The target is a DUF982 domain-containing protein from Hyphomicrobiales.

Target sequence: MSEKTFATPIHLKLSSKRQTVVRTVWEAHELLRQWPGRRGREYRAALQRCLDALDGLTSVNRASRCFAAAARESGLLLA

Starting nanobody, numbered sequentially along the chain: QVQLQESGGGLVQAGGSLRLSCAVSGSGVRIVTMDWYRQAPGKQRELVASLVGRRYLRYADSVKGRFTITRDNAKNTVYLQMNSLKPEDTAVYYCHAFTMTGGSDPEVLHYWGQGTQVTVSS

Here is the predicted structure of the unmutated complex.
């Protein structure tokens, strides 16, 4: 079973004491459905791209970039 | 708006089988993910099975090989086939839909059914 793995893992801070590493489109999708941040434009784009990537309709790299943008929009992306 | 109605719960002996059904009705949204969750008394609600998009399936480790989520598009119904049931599977089972509205600025919406009780006796 393909996990649809990101070329570069995406590191997030979920709170001041919690960090996580997102390595797959599935993990990104799971986090988006229980998203702790803003559900703005980048969040909605990331959700759609991750769904498309799970269905094989877009690249994993595109989903990864959109997910990182959603994390940045909410201030969750680690530098 | 989406409405979810679960059915098929009941009392069954360990080792037995049940099939849960979730009838889906409504319009105005695209269903992204259909899920089954369960909640035992005193426990947090937990994800049991997901059908993401058209065919991506995911199961909790505790039910892999025993439970199967399927969809019948003609009947607008999602099923959870539960085989080799154990007392630990006793819970209220909830159908859940993760949805998006259409258009250029879609909204994310969650819908839950009322739940159906599954009780597995030893």
């Amino acid at each position: 079973m393909s996990e649809k793995t990101f070329a570069t893992p995406i590191h997030l801070k979920l709170s001041s004491k919690r960090q996580t590493v997102v390595r797959t489109v599935w993990e990104a999708h799971e986090l988006l459905r229980q998203w702790p941040g803003r559900r703005g434009r980048e969040y909605r784009a990331a959700l759609q791209r991750c769904l498309d990537a799970l269905d094989g309709l877009t690249s994993v790299n595109r989903a990864s970039r959109c997910f990182a943008a959603a994390a940045r929009e909410s201030g969750l992306l680690l530098a | 708006q989406v409405q979810l109605q679960e059915s098929g719960g009941g009392l069954v002996q360990a080792g037995g089988s049940l099939r849960l059904s979730c009838a889906v009705s409504g319009s105005g949204v695209r269903i992204v993910t259909m899920d089954w969750y369960r909640q035992a008394p005193g426990k947090q609600r937990e994800l049991v099975a997901s059908l993401v998009g058209r065919r991506y399936l995911r199961y909790a480790d505790s039910v892999k090989g025993r439970f199967t989520i399927t969809r019948d598009n003609a009947k607008n119904t999602v099923y959870l086939q539960m085989n080799s049931l154990k007392p630990e599977d006793t819970a209220v089972y909830y159908c859940h839909a993760f949805t998006m509205t259409g258009g250029s600025d879609p909204e994310v919406l969650h819908y839950w059914g009322q739940g159906t009780q599954v009780t597995v006796s030893s």

All structures and outcomes described here were computed from models of the binding interface, and none was measured.

Carrying P106R in CDR3, the nanobody was probably a stronger binder than the starting design. The starting complex could not be modelled reliably, so the proline had no contacts to compare. In the variant, R106 lay against the target's R44. Two arginines can stack despite their like charges, although freeing the loop from proline's rigid ring may have mattered as much. This variant became the parent, the design on which the next swap was made.

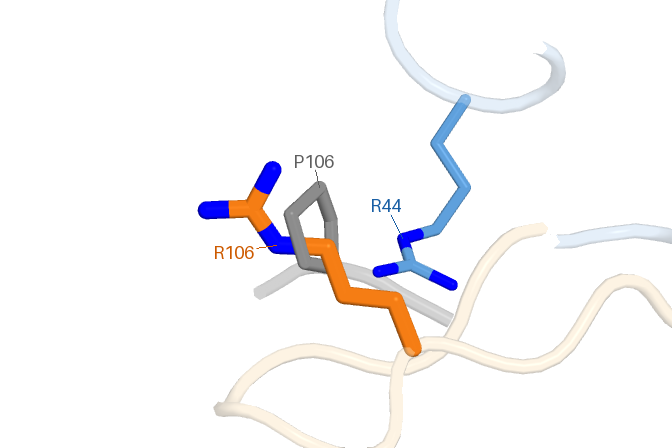
P106R beside the target's R44, with the old side chain in gray, the new one in orange and target residues in blue. Only one of the repeated predictions is pictured each time, with dashes for its possible hydrogen bonds; the discussion ignores those that don't recur across predictions.

In the R58K variant, the predicted bond with the target was stronger than in the parent. R58, in CDR2, had formed a salt bridge with the target's E3 and rested against its W26. Lysine gave up the salt bridge but kept the tryptophan contact. Its slimmer chain may have suited the indole ring, though the contacts alone did not explain the gain. K58 was carried forward.

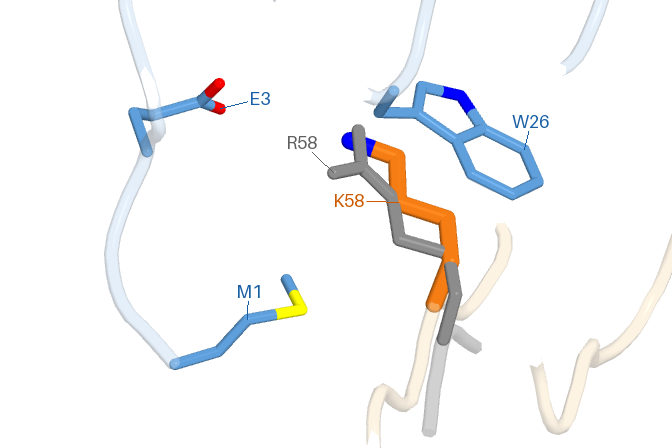
R58K with the target's M1, E3 and W26.

Predicted binding to the target after D35Q was sharply reduced. D35, in CDR1, had made a salt bridge with the target's R33, and with glutamine there the complex no longer settled into a dependable arrangement. Glutamine is both neutral and longer than aspartate, so either difference could have upset the pairing. The parent kept D35.

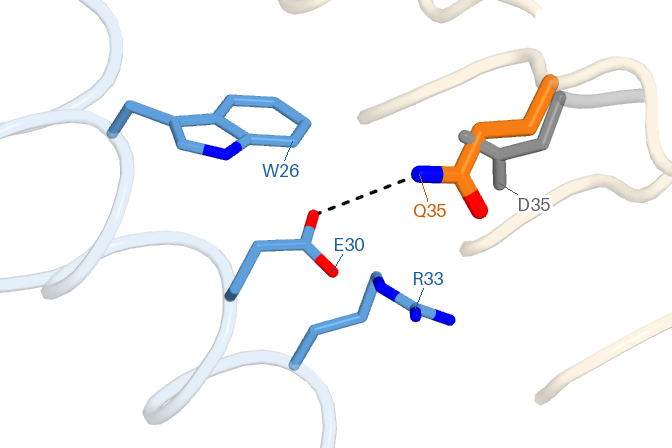
D35Q with the target's W26, E30 and R33.

The next trial, D35P, was a probable impairment of binding. Again the acid that paired with the target's R33 was gone, and again the binder's placement became uncertain. Proline offers no charge and can distort a strand. Since two very different replacements had both fallen short, the aspartate itself seemed important, and it stayed.

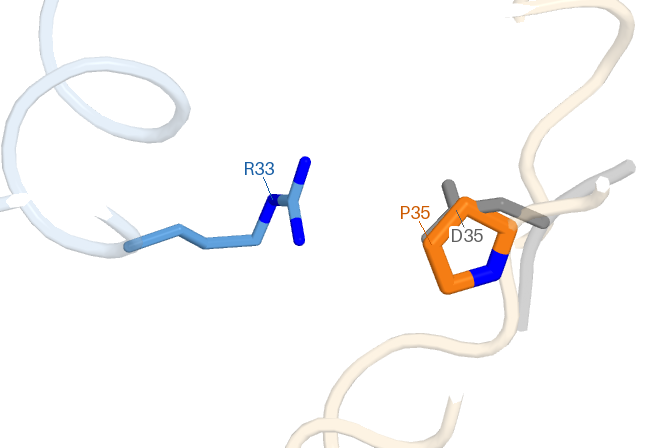
D35P with the target's R33.

Modelled engagement of the target by the R106P variant waned. This swap restored the original proline, now alongside K58. In the parent, R106 no longer held any consistent contact, whereas P106 leaned on the target's R44. An added contact thus accompanied a poorer result, which suggested that proline's constraint on the CDR3 backbone outweighed it. R106 was retained.

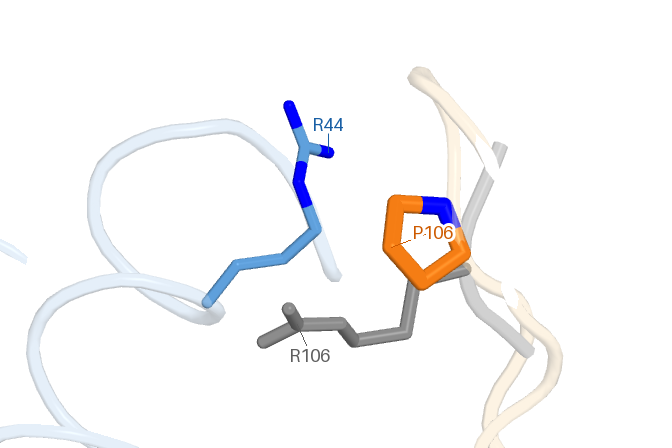
R106P with the target's R44.

M100T+R106V in the binder was expected to raise affinity for the target substantially. Both positions lie in CDR3. M100 had rested on the target's L47, which the shorter threonine only grazed. Where R106 had lacked a steady partner, V106 nestled against the target's Y43 and R44 and formed a main-chain to main-chain hydrogen bond with its R39. The binder's V108 moved from Y43 to R39, and its H110 gained a hydrogen bond to the target's Q34, while its R54 lost a backbone hydrogen bond to the target's D55. A compact, neutral side chain plausibly let the loop lie closer to this arginine-rich surface, but the trial could not divide the credit between the swaps. Both entered the parent.

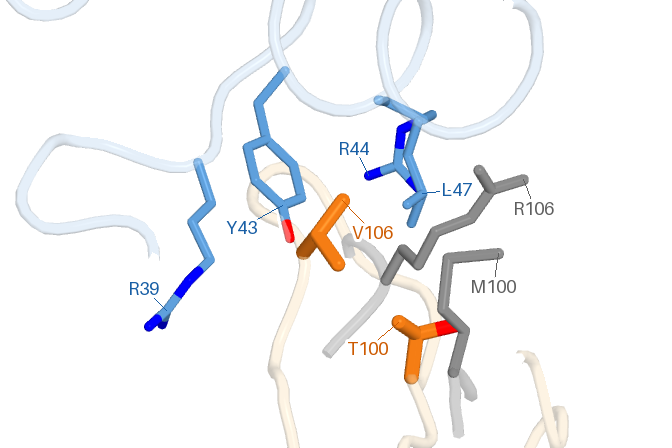
M100T+R106V with the target's R39, Y43, R44 and L47.

Carrying R54W, the nanobody was probably about as strong a binder as the parent. R54, in CDR2, had only brushed the target's D55, and W54 made a backbone hydrogen bond to it. Such a bond needs no particular side chain, which may be why trading a charge for a large ring mattered so little. The swap was not adopted.

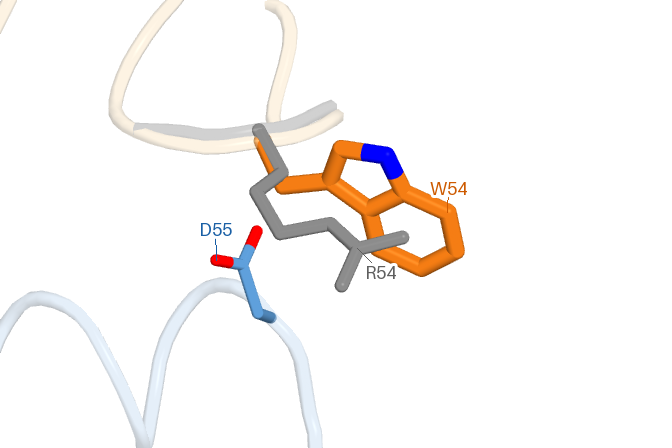
R54W with the target's D55.

In the V108Q variant, the computed bond with the target was far weaker than in the parent. V108, in CDR3, had sat against the target's R39. Glutamine kept that contact, reached R33, and made hydrogen bonds to Y43 and the backbone of L32, all on the target. However, the binder's F98 lost touch with the target's L47, and its H110 lost the bond to Q34. The longer, polar side chain appeared to win its contacts at its neighbours' expense, and burying an amide also costs it favorable bonds to water. V108 remained.

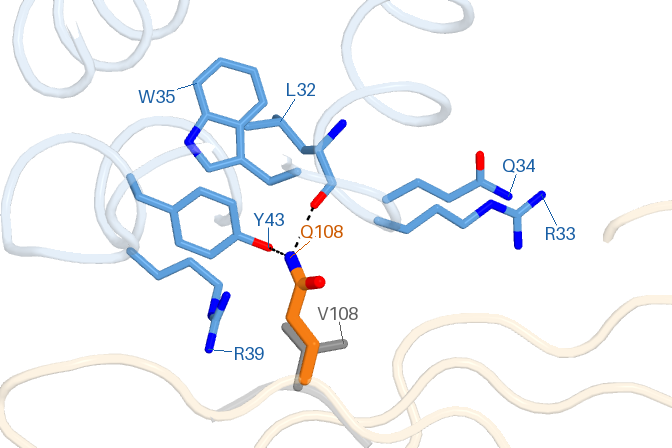
V108Q with the target's L32, R33, Q34, W35, R39 and Y43.

Binding to the target after T33A improved, according to the prediction. T33, in CDR1, had made a hydrogen bond to the target's H29, while alanine only skimmed the target's R33. In CDR2, R54 regained its backbone bond to the target's D55, though S50 and V52 lost contact with the target's W26 and L54, respectively. The smaller residue may have let the binder seat more comfortably, but these contacts gave no clear explanation. A33 was carried forward.

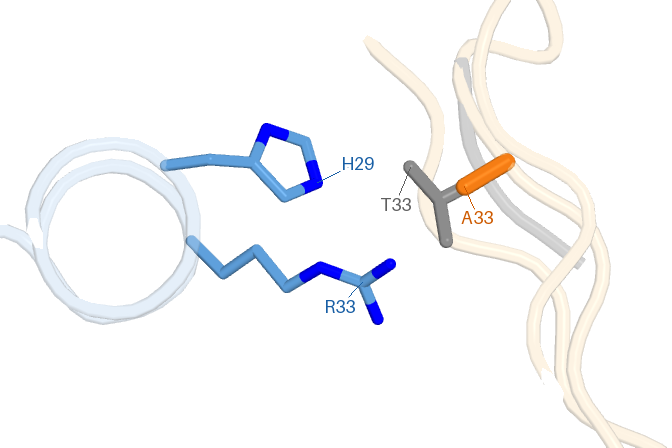
T33A with the target's H29 and R33.

D35E was a probable impairment of binding, and a severe one. Glutamate preserved the salt bridge with the target's R33, but the binder's S50 lost its hydrogen bond to that arginine and its H110 no longer lay against it. The extra methylene presumably held R33 where its other partners could not reach it. Together with the glutamine and proline trials, this suggested that the position needed both a negative charge and a short reach. D35 was kept.

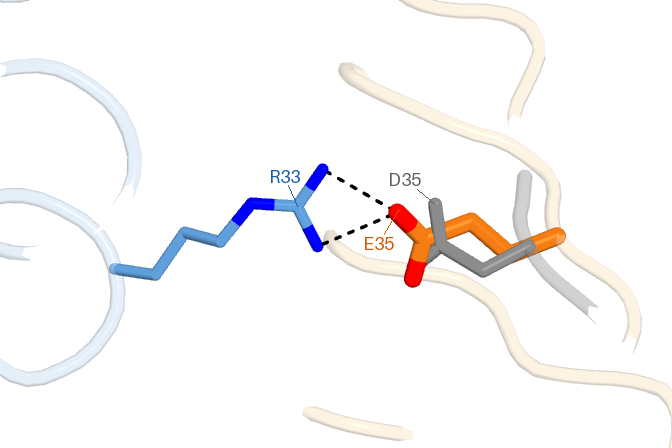
D35E with the target's R33.

Predicted engagement of the target by the Y56L variant waned markedly. Y56, in CDR2, had lain against the target's W26 and L54 and made a backbone hydrogen bond to its D55. Leucine still touched both hydrophobic residues and added the target's M1, but the backbone bonds to D55 from binder positions 54, 55 and 56 all disappeared, as did the bond from S50 to the target's R33. The flat aromatic ring had probably positioned the whole loop in a way that a branched side chain could not. The parent kept Y56.

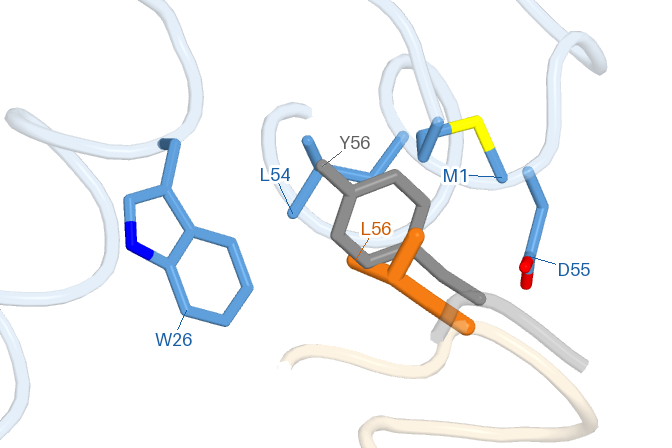
Y56L with the target's M1, W26, L54 and D55.

K58Y+V106P in the binder was expected to lower affinity for the target greatly. In CDR2, Y58 kept lysine's contact with the target's W26 and added M1, while nearby Y56 lost its backbone bond to D55. In CDR3, P106 touched only the target's R44, giving up valine's contact with Y43 and its main-chain bond with R39. The binder's D105 also lost its salt bridge with the target's R38. Proline has no backbone NH to donate and had fared poorly here before, making it a likely contributor, but the tyrosine was never tested alone. Neither swap was kept.

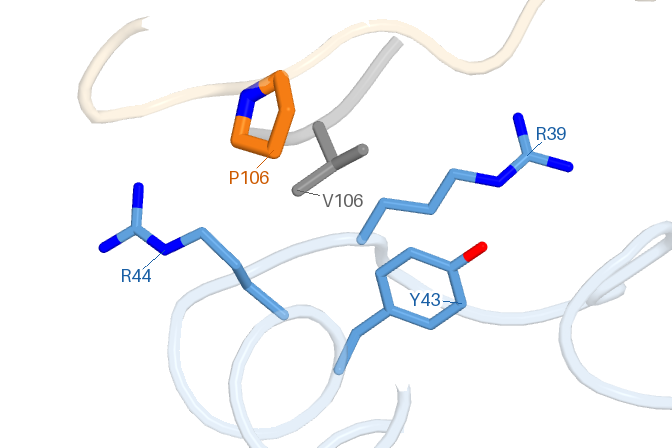
V106P with the target's R39, Y43 and R44.

Carrying F98Q, the nanobody was probably a much weaker binder than the parent. F98, in CDR3, had fitted against H29, R33 and L47 on the target's helices. With glutamine, no trustworthy binding arrangement emerged. A flexible, polar side chain was presumably a poor substitute for a broad nonpolar ring in that hollow, and F98 stayed.

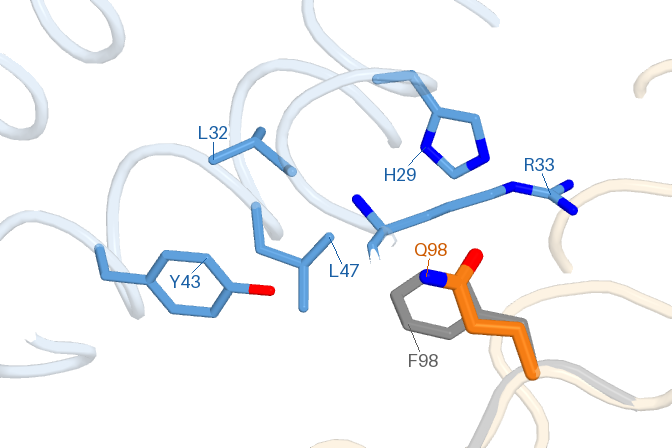
F98Q, laid onto the parent's pose, with the target's H29, L32, R33, Y43 and L47.

In the F98L variant, the modelled bond with the target was far weaker than in the parent. Leucine reached the target's R33 but neither H29 nor L47. Further along CDR3, D105 lost its salt bridge with the target's R38, and V108 slid from the target's R39 to Y43. Hydrophobic character alone was apparently insufficient without the ring's span, and the swap was dropped.

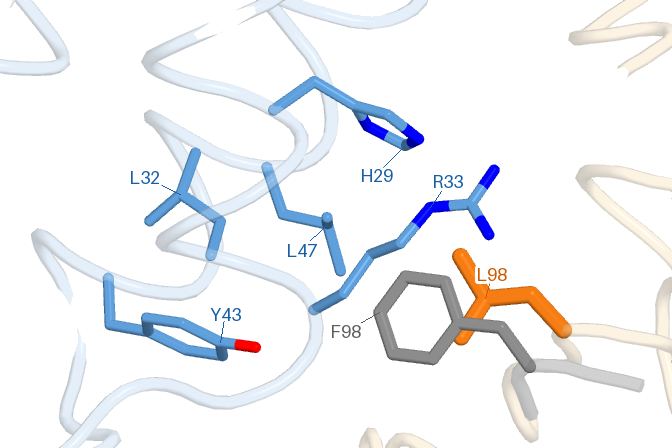
F98L with the target's H29, L32, R33, Y43 and L47.

Predicted binding to the target after R54Y was essentially unchanged. Tyrosine made the same backbone hydrogen bond to the target's D55 as arginine had, and the binder's V108 picked up a contact with the target's Y43. As with tryptophan, the result suggested that position 54 worked mainly through its main chain. The parent retained R54.

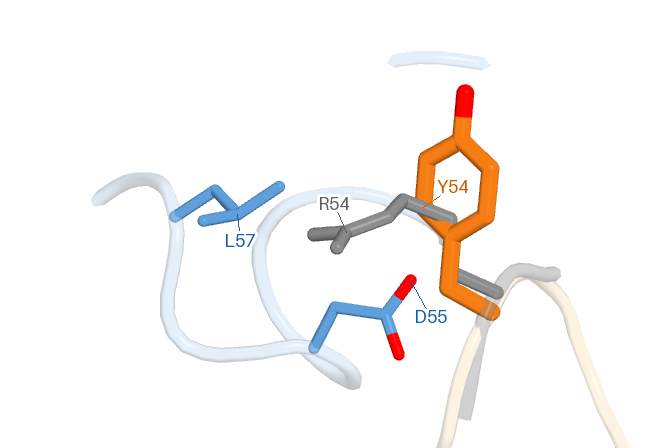
R54Y with the target's D55 and L57.

F98V was a probable impairment of binding, by a wide margin. Like leucine, valine touched only R33 of the phenylalanine's target partners, and the binder's D105 again drew away from the target's R38. New contacts from the binder's V52 and V108, to the target's L54 and Y43 respectively, did not compensate. Every replacement tried at position 98 was smaller and non-aromatic, so the ring's size and shape were likely what counted. F98 was kept.

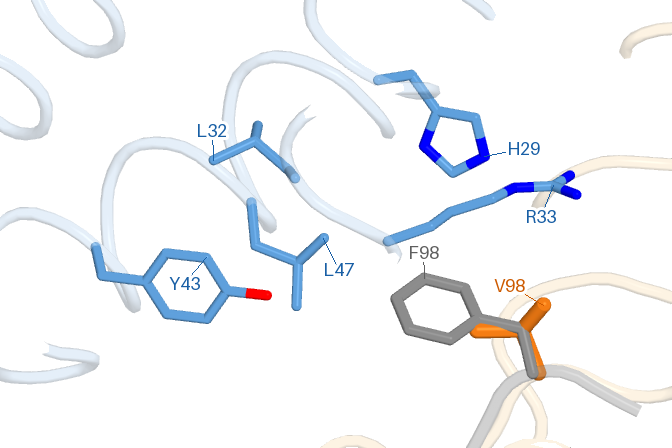
F98V with the target's H29, L32, R33, Y43 and L47.

The best design overall differed from the start by T33A+R58K+M100T+P106V. It had a confidently modelled interface and was predicted to bind far better than the starting nanobody.

Final sequence: QVQLQESGGGLVQAGGSLRLSCAVSGSGVRIVAMDWYRQAPGKQRELVASLVGRRYLKYADSVKGRFTITRDNAKNTVYLQMNSLKPEDTAVYYCHAFTTTGGSDVEVLHYWGQGTQVTVSS

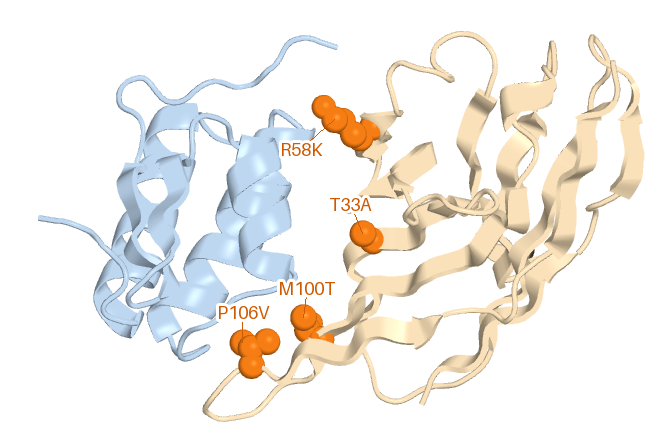
The final complex, with the target in pale blue, the binder in pale orange and side chains that differ from the start as orange spheres.

For this target, the predictions favored a binder organized around the target's R33. That meant a short acid at binder position 35 for the salt bridge, support from S50 and H110, and phenylalanine at 98 spanning the target's H29, R33 and L47. In CDR2, they favored tyrosine at 56 against the target's W26 and L54, with the backbone of positions 54 to 56 bonded to its D55. Lysine was preferred to arginine at 58, and alanine to threonine at 33, while 54 tolerated large aromatic residues. Along the target's arginine-rich loop, the favored CDR3 paired D105 with R38 and placed compact valines at 106 and 108 beside R39, with the benefit of V106 seen only together with T100.

The predictions argued against lengthening or neutralizing the binder's D35, replacing the rings at 56 and 98 with smaller non-aromatic side chains, and putting proline at 106 or glutamine at 108. They generally favored side chains that preserved their neighbours' contacts over those that merely made more of their own.